# Tuning a minibinder against baseplate assembly protein W

Target, baseplate assembly protein W (possibly a single domain of it): MLGMDRRTGRFISGTEQLASRLLQVFTTQLSSRSRRRLFGSNVPDALARLTNQALVLQVKAEMFDAMLNPANGVLDFKPTRIQFEVVTDGLHAHIDGRWRGSDITVRVPIYDQ

Starting minibinder, 74 residues: SVSAEPFKNLFAELEDFLSKIKATKDPAEKQKSLGDARRLVNQAKRILYKYLKKERPKYARKADKMLREISALQ

In silico complex, binder last:
């Protein structure tokens, strides 16, 4: 599948391609479509209240669940750890894992309004 | 095949969270956090049963132990 950055329309490669796919999964609410499919996650529903450890763990669990869901098309990435970085106007996930035979870290800006 | 490593890490963080709850002094904060812990353990069980067939025997027992500990503290 071609990796295209939905924000810029440019073709992308390497870990930017993986980051773009994960971003689409984590920003698309499950059940936002009627019957069609299981693409997405409950991450958008979980995000607004990351003010304590319980909410952090809930979002990590939802992200892991979504990465294991075959409908999301990201099973080529084998995550090992998810960490959050709280920034001034958003939240960035740093996801460690194996992809295409290499250990990588992918940064996904899952909330940056 | 599915990697269980993020789940094992999540579960270790849940165990750490419960340990911190046990040390919480404020009764209202403790009860709220125990509710959160119960919800999180149940969420972890759903992931376990949905995706992690090999890990089910060990982690189902650990999750059930945690739920009993939470109930005993509530």
């Amino acid at each position: 599948m071609l990796g295209m950055d939905r924000r810029t329309g440019r073709f992308i490669s390497g870990t930017e391609q993986l980051a773009s796919r994960l971003l689409q999964v984590f920003t698309t609410q499950l059940s936002s479509r009627s019957r069609r499919r299981l693409f997405g996650s409950n991450v958008p529903d979980a995000l607004a209240r990351l003010t304590n450890q319980a909410l952090v763990l809930q979002v990590k669990a939802e992200m892991f669940d979504a990465m294991l869901n075959p409908a999301n098309g990201v099973l080529d990435f084998k995550p090992t750890r998810i960490q959050f970085e709280v920034v001034t106007d958003g939240l960035h996930a740093h996801i460690d894992g194996r992809w295409r035979g290499s250990d990588i870290t992918v940064r996904v800006p899952i909330y940056d309004q | 095949s599915v990697s269980a490593e993020p789940f094992k890490n999540l579960f270790a963080e849940l165990e750490d969270f419960l340990s911190k709850i046990k040390a919480t002094k404020d009764p209202a904060e403790k009860q709220k956090s125990l509710g959160d812990a119960r919800r999180l353990v149940n969420q972890a069980k759903r992931i376990l049963y949905k995706y992690l067939k090999k890990e089910r025997p060990k982690y189902a027992r650990k999750a059930d132990k945690m739920l009993r500990e939470i109930s005993a503290l509530q």

The target site runs along a helical stretch and onto a strand carrying Pro79, Thr80 and Arg81. Nonpolar Ala54, Leu57, Ala61, Phe64 and Leu68 lie among polar and charged neighbors such as Gln58, Lys60 and Asp65. The binder meets this surface mainly with its first two helices.

All structures and binding changes described here are computed by a prediction model, not measured. Each variant is compared with the incumbent, the best design up to that point.

## Variant 1: E13D, E29V, I47L

What do E13D in helix 1 and E29V and I47L in helix 2 do?

Result: Predicted affinity increases greatly, and this variant becomes the incumbent. Binder Asp13 preserves the glutamate's packing against target Leu57 and its salt bridge to Lys60. Binder Leu47 keeps target Ala61 and Asp65 but leaves Phe64, while position 29 has no stable contact before or after. Nearby, binder Phe7 shifts from target Phe64 to Leu68, and binder Asn9 gains a hydrogen bond to target Arg81. The helices may be seated better, but no single replacement can take the credit.

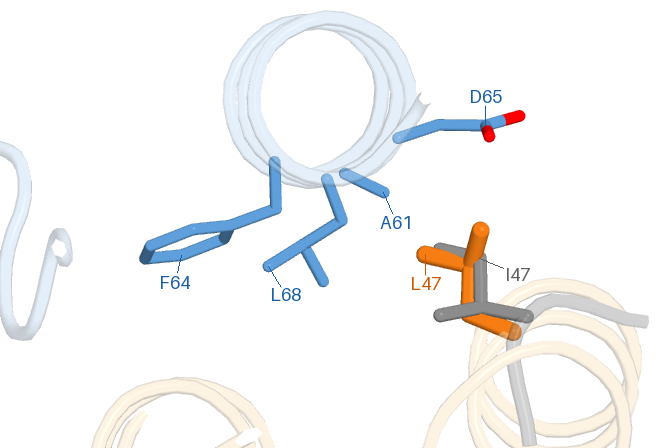
I47L beside target Ala61, Phe64, Asp65 and Leu68, with the old side chain gray, the new one orange and target residues blue. Throughout, dashed lines are the polar contacts of just the one model drawn; the text goes by what most predictions agree on, which may be fewer bonds.

## Variant 2: K20L, R39L, L47Y

How does the design respond to K20L, R39L and L47Y?

Result: It ranks far lower. Binder Leu39 loses the arginine's hydrogen bond to target Gln58, and position 20 still only grazes target Gln53. Binder Tyr47 retains target Ala61 and Asp65 and adds a hydrogen bond to Glu62, but binder Tyr51 leaves target Asn69. The missing arginine or the bulkier ring could be responsible.

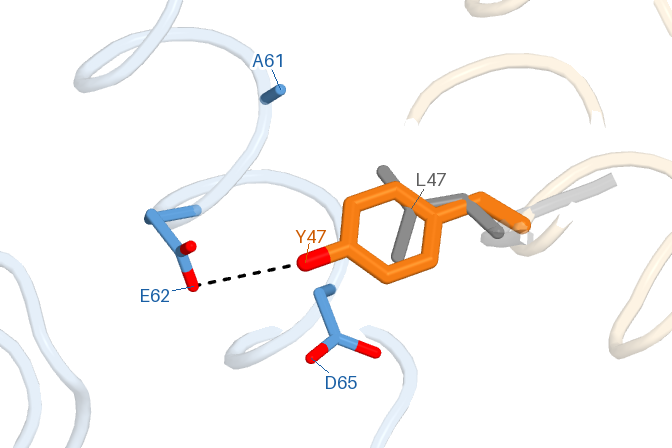
L47Y with target Ala61, Glu62 and Asp65.

## Variant 3: S1D, T24V, Q43M

What happens when loop replacements S1D and T24V join Q43M in helix 2?

Result: The combination is predicted to boost binding and is carried forward as the incumbent. Binder Met43 trades the glutamine's hydrogen bond to target Glu62 for packing along Gln58, keeping Ala61. Binder Val24 now brushes target Leu50, while position 1 stays free. Elsewhere, binder Asp16 hydrogen-bonds to target Gln53, binder Phe17 reaches target Leu50, and binder Val29 meets target Leu47. This wider coverage may outweigh binder Asn9's lost hydrogen bond to target Arg81.

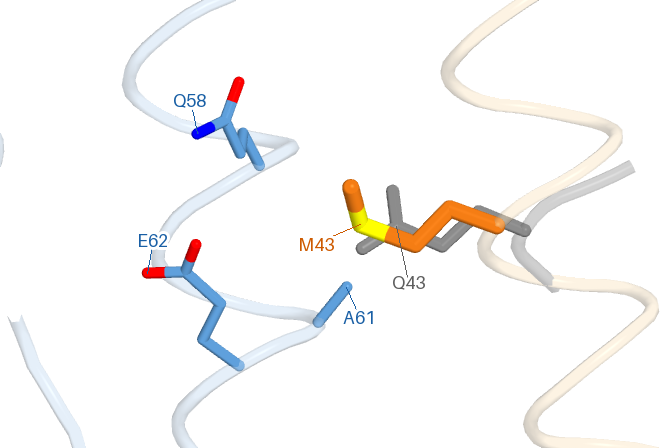
Q43M with target Gln58, Ala61 and Glu62.

## Variant 4: P6A, N9S, Y51N

What comes of the smaller side chains in P6A, N9S and Y51N?

Result: Predicted affinity decreases sharply. Binder Tyr51 hydrogen-bonds to the side chain and backbone of target Asp65 and lies against Leu68 and Asn69; asparagine retains only Leu68. Binder Ser9 loses the hydrogen bond to target Thr80's backbone, though binder Ala6 still touches target Phe64. The new residues at 9 and 51 are probably too short for the old interactions.

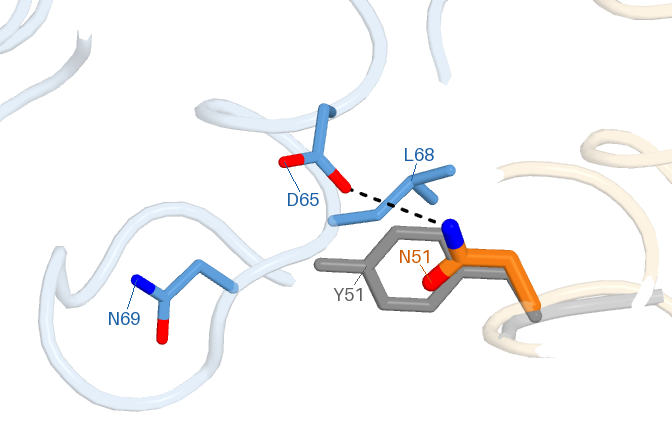
Y51N with target Asp65, Leu68 and Asn69.

## Variant 5: V2L, F7R, L10S

How do V2L, F7R and L10S fare near the binder's N terminus?

Result: The variant ranks far lower, and the model cannot place it reliably. In the incumbent, binder Val2 and Phe7 cover target Leu68, and binder Leu10 lightly touches target Leu57 and Ala61. A charge and a small polar group plausibly suit this greasy surface poorly.

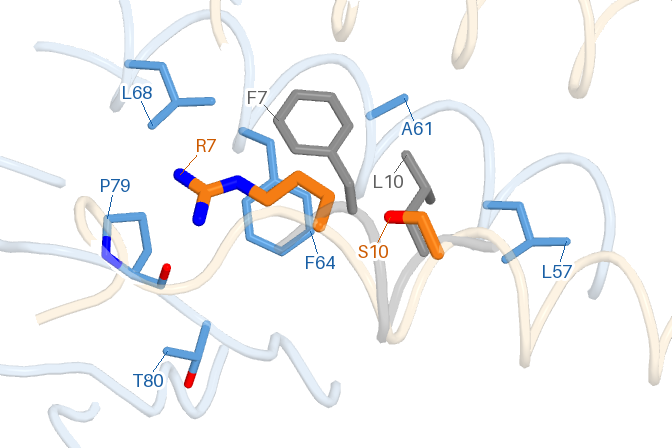
F7R and L10S, overlaid on the earlier design's pose, with target Leu57, Ala61, Phe64 and Leu68.

## Variant 6: K20L, V24R, Y51W

What is the effect of K20L, V24R and Y51W?

Result: They are predicted to diminish binding. Binder Trp51 reaches target Pro70 and still hydrogen-bonds to Asp65, but lacks the tyrosine's backbone bond and packing there. Binder Leu20 and Arg24 give up faint contacts with target Leu50, and binder Phe17 leaves it too. Both ends of the interface may contribute to the decline.

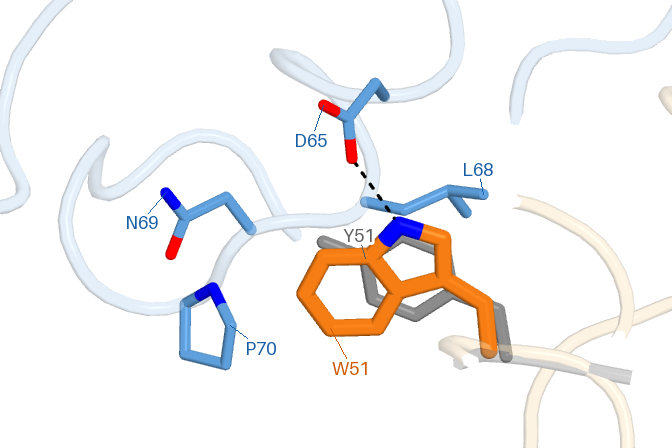
Y51W with target Asp65, Leu68, Asn69 and Pro70.

## Variant 7: P6N, F17L, M43L

Where do P6N, F17L and M43L leave the design?

Result: It ranks far below the incumbent. Binder Leu17 holds target Ala54 and Leu57 but misses Leu50 and Gln53, which the phenyl ring covers. Binder Leu43 loses target Gln58, and binder Val2 and Phe7 leave target Leu68. New hydrogen bonds from binder Asn6 to the backbone of target Pro79 and Thr80 apparently cannot repay the lost packing.

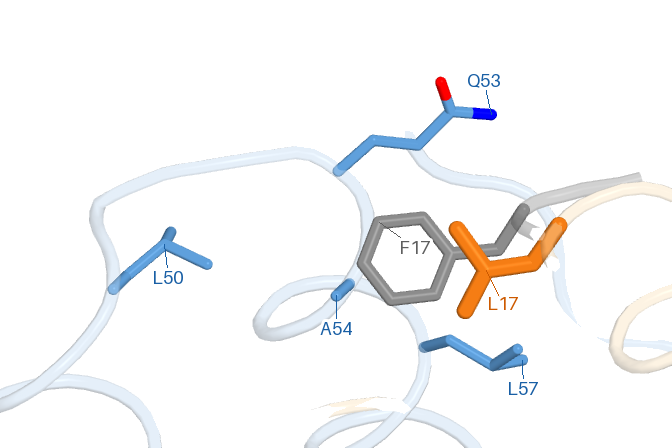
F17L with target Leu50, Gln53, Ala54 and Leu57.

## Variant 8: V2T, D13L, M43Y

What follows from V2T, D13L and M43Y?

Result: Predicted affinity decreases. Binder Leu13 stays against target Leu57 but cannot form the salt bridge to Lys60. Binder Tyr43 exchanges packing on target Gln58 for hydrogen bonds to Glu62 and Asp65, and binder Thr2 keeps target Leu68. The missing charge pair is a likely cost, as is binder Asn9's lost bond to target Thr80.

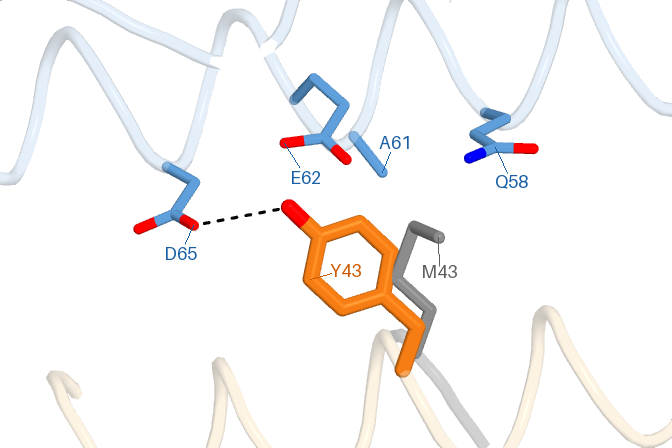
M43Y with target Gln58, Ala61, Glu62 and Asp65.

## Variant 9: A37L, L47I, Y49K

How does helix 2 take A37L, L47I and Y49K?

Result: The variant ranks lower. Like leucine, binder Ile47 touches target Ala61 and Asp65, and binder positions 37 and 49 remain off the interface, so local contacts offer no explanation. Farther away, contacts with target Leu47, Leu50 and Gln53 are lost, perhaps through a shift of the helices.

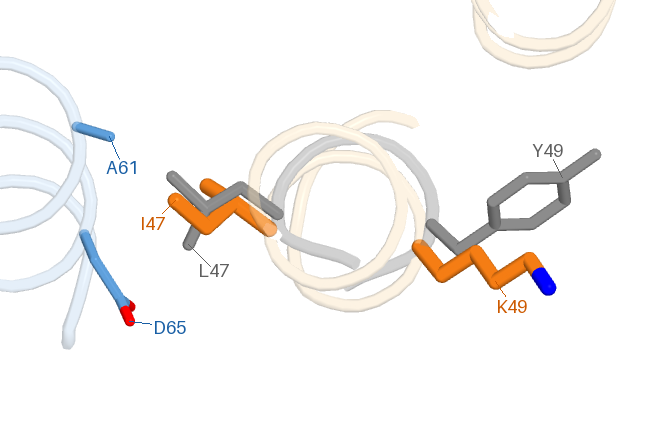
L47I and Y49K with target Ala61 and Asp65.

## Variant 10: P6L, F17L, V24Y

What do P6L, F17L and V24Y do together?

Result: This set is predicted to diminish binding. Binder Leu6 adds target Pro79 to its Phe64 contact, but neither binder Leu17 nor Tyr24 keeps hold of target Leu50. Binder Phe7 also leaves target Leu68. Leucine again covers less than phenylalanine at 17, though its own effect is not isolated.

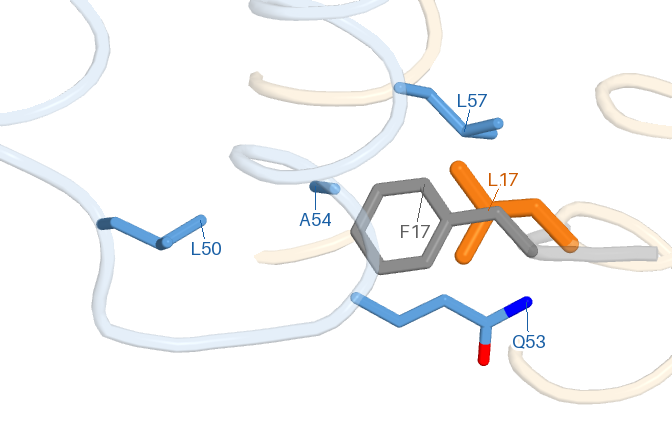
F17L with target Leu50, Gln53, Ala54 and Leu57.

## Variant 11: F7R, F17H, Y51F

What if three aromatic positions change through F7R, F17H and Y51F?

Result: Predicted affinity decreases steeply, with no trustworthy bound arrangement. Binder Phe51 lacks the hydroxyl that tyrosine offers target Asp65. Binder Arg7 and His17 bring polarity where phenyl rings meet target leucines in the incumbent. Any of these could hurt.

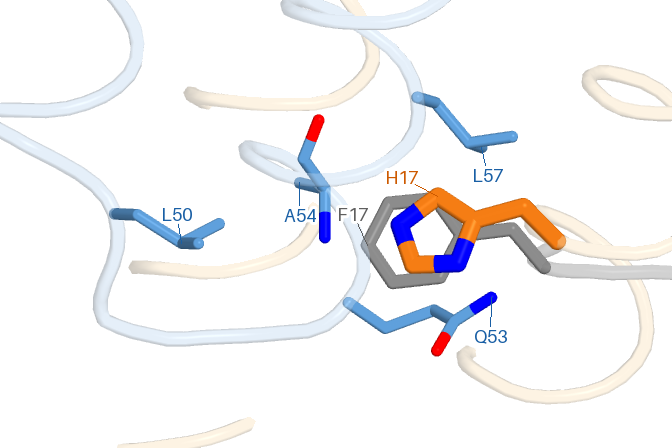
F17H with target Leu50, Gln53, Ala54 and Leu57.

## Variant 12: V2I, K32R, K50R

How do the conservative replacements V2I, K32R and K50R compare?

Result: The design ranks lower. Binder Ile2 keeps target Leu68, and binder Arg50 keeps the salt bridge to target Asp65. Binder Arg32, however, loses the lysine's hydrogen bond to target Thr51, and binder Asp16 loses its bond to target Gln53. Matching the charge may not be enough when the side chain's shape differs.

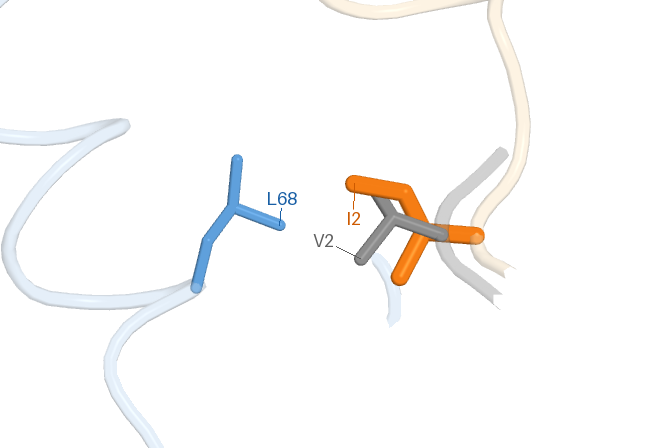
V2I with target Leu68.

## Variant 13: P6N, F17T, K50N

What is the outcome of P6N, F17T and K50N?

Result: They are predicted to diminish binding greatly, and the binder's placement becomes uncertain. Binder Thr17 is probably too small to cover the phenylalanine's patch, and neutral Asn50 cannot form a salt bridge with target Asp65. Binder Asn6 also replaces a proline that rests on target Phe64.

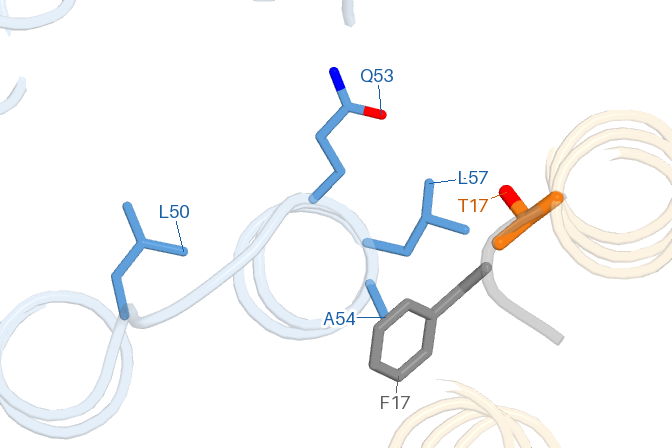
F17T with target Leu50, Gln53, Ala54 and Leu57.

## Variant 14: F7M, N9E, L10K

How does helix 1 respond to F7M, N9E and L10K?

Result: The variant ranks far lower and yields no dependable complex. Judging from the incumbent, binder Lys10 would put a charge near nonpolar target Leu57 and Ala61. Binder Glu9 lacks the amide that bonds to target Thr80's backbone, and binder Met7 removes a ring from target Leu68.

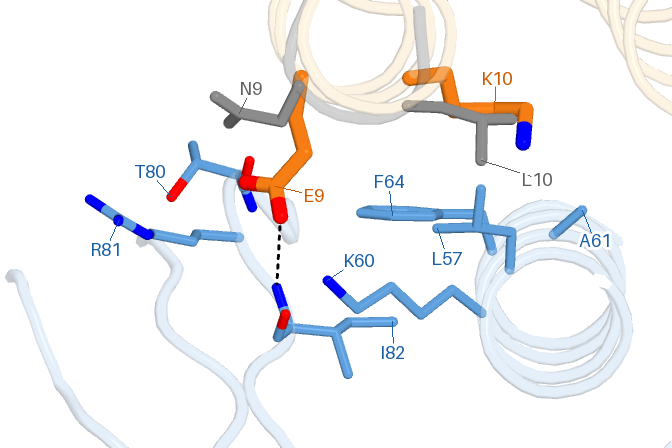
N9E and L10K with target Leu57, Lys60, Ala61, Phe64, Thr80 and Arg81.

## Variant 15: E5L, L10F, K50S

What changes with E5L, L10F and K50S?

Result: Predicted affinity decreases. Binder Phe10 turns a light touch into packing against target Leu57, Lys60 and Ala61, and binder Leu5 keeps target Thr80. Binder Ser50 loses the salt bridge to target Asp65, although binder Arg46 forms one instead. Contacts with target Leu47, Leu50 and Gln53 are lost, possibly outweighing the fuller center.

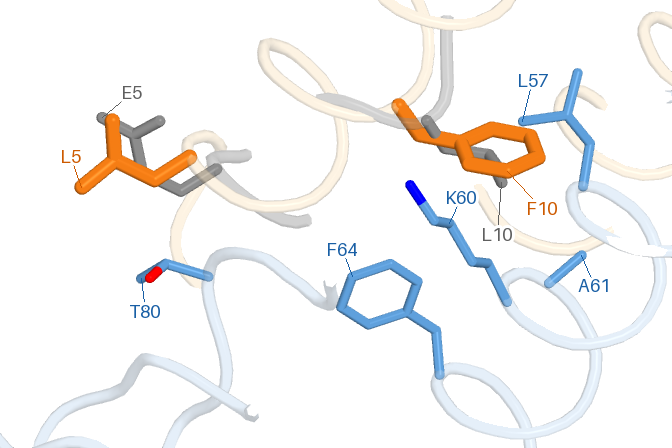
L10F and E5L with target Leu57, Lys60, Ala61, Phe64 and Thr80.

## Variant 16: E5N, D36P, K50H

Where does a design with E5N, D36P and K50H rank?

Result: It ranks far lower, without a reliable docked position. Proline replaces binder Asp36, which touches target Ala54, and may distort helix 2 because it cannot donate a backbone hydrogen bond. Binder His50, mostly neutral, is probably a poorer partner for target Asp65. The effect of binder Asn5 near target Thr80 is unclear.

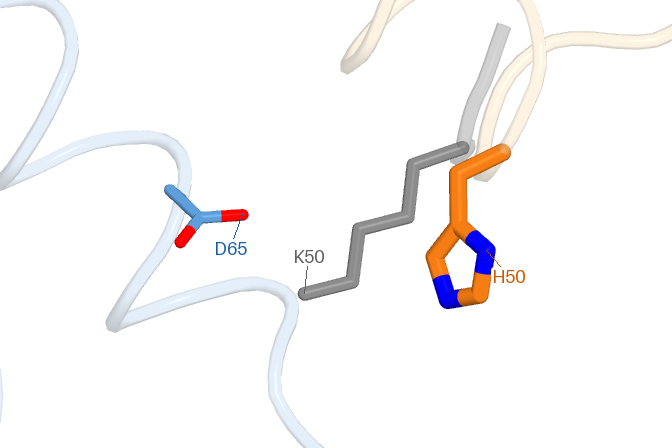
K50H with target Asp65.

## Variant 17: L10R, D13L, V24F

What do L10R, D13L and V24F bring?

Result: Predicted affinity decreases greatly, and the modelled complex is too uncertain to read. Binder Leu13 removes the acidic partner of target Lys60, while binder Arg10 adds positive charge nearby, plausibly turning attraction into repulsion. Binder Phe24 adds bulk where valine just brushes target Leu50.

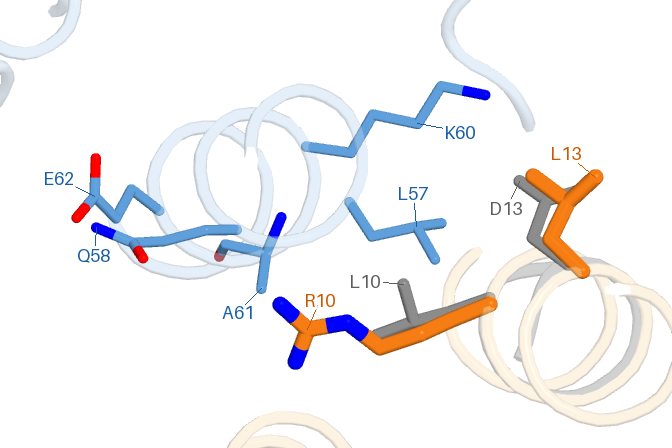
D13L and L10R, overlaid on the earlier design's pose, with target Leu57, Gln58, Lys60, Ala61 and Glu62.

## Variant 18: D13E, M43Q, A60L

What happens when D13E and M43Q restore starting residues alongside A60L in helix 3?

Result: Predicted affinity is about unchanged, and the incumbent stays. Binder Glu13 keeps target Leu57 and the Lys60 salt bridge. Binder Gln43 swaps packing on target Gln58 for a hydrogen bond to Glu62, and binder position 60 remains off the interface. Unless opposing effects cancel, Asp13 and Met43 are not essential to the earlier gains.

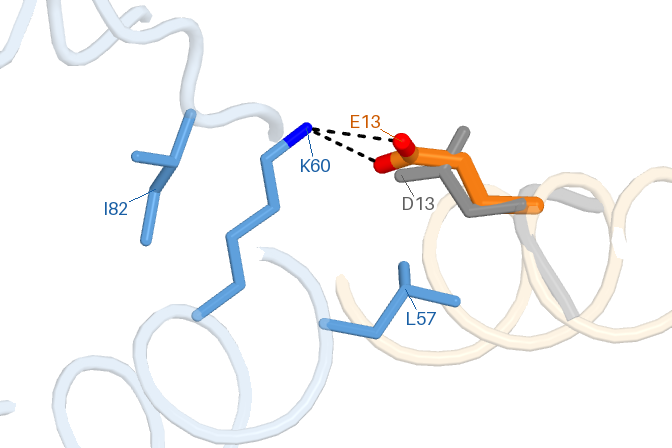
D13E with target Leu57, Lys60 and Ile82.

## The final design

Variant 3 is best overall, carrying S1D, E13D, T24V, E29V, Q43M and I47L. It ranks far higher than the start, and its interface is confidently predicted.

Final sequence: DVSAEPFKNLFADLEDFLSKIKAVKDPAVKQKSLGDARRLVNMAKRLLYKYLKKERPKYARKADKMLREISALQ

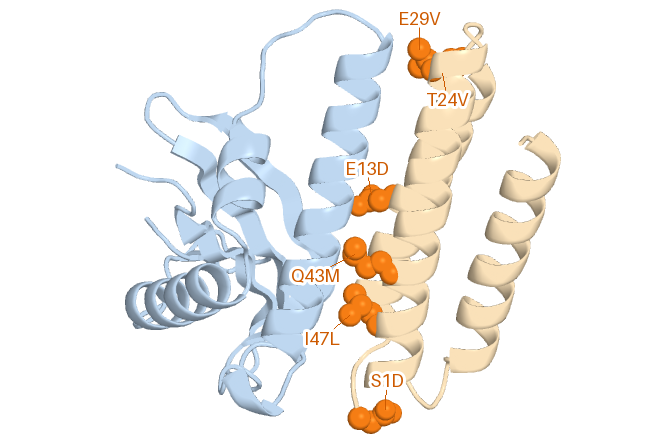
The final complex, with the target pale blue, the binder pale orange and side chains that differ from the start as orange spheres.

## What this target wants from a binder

Because replacements always come in groups, preferences at single positions are inferences.

The predictions favor a long nonpolar face. Binder Phe17 spans target Leu50, Gln53, Ala54 and Leu57, while binder Leu40 and Leu47 follow the target helix. Binder Val2, Pro6 and Phe7 cover target Phe64 and Leu68. At the other end, binder Val29 meets target Leu47, in a region where many lower-ranked variants lose contact.

Around this face, they favor matched polar partners: aspartate or glutamate at binder 13 for target Lys60, a positive residue at binder 50 and tyrosine at 51 for target Asp65, and binder Asn9 for target Thr80's backbone. Binder Asp16, Lys32 and Arg39 hydrogen-bond to target Gln53, Thr51 and Gln58, respectively. Binder position 43 appears to accept methionine or glutamine.

The predictions disfavor designs with positive charge at binder 7 or 10, smaller residues at 17, a substitute for Tyr51, neutral residues at 13 or 50, or proline within helix 2. Added contacts tend not to help when established ones are lost.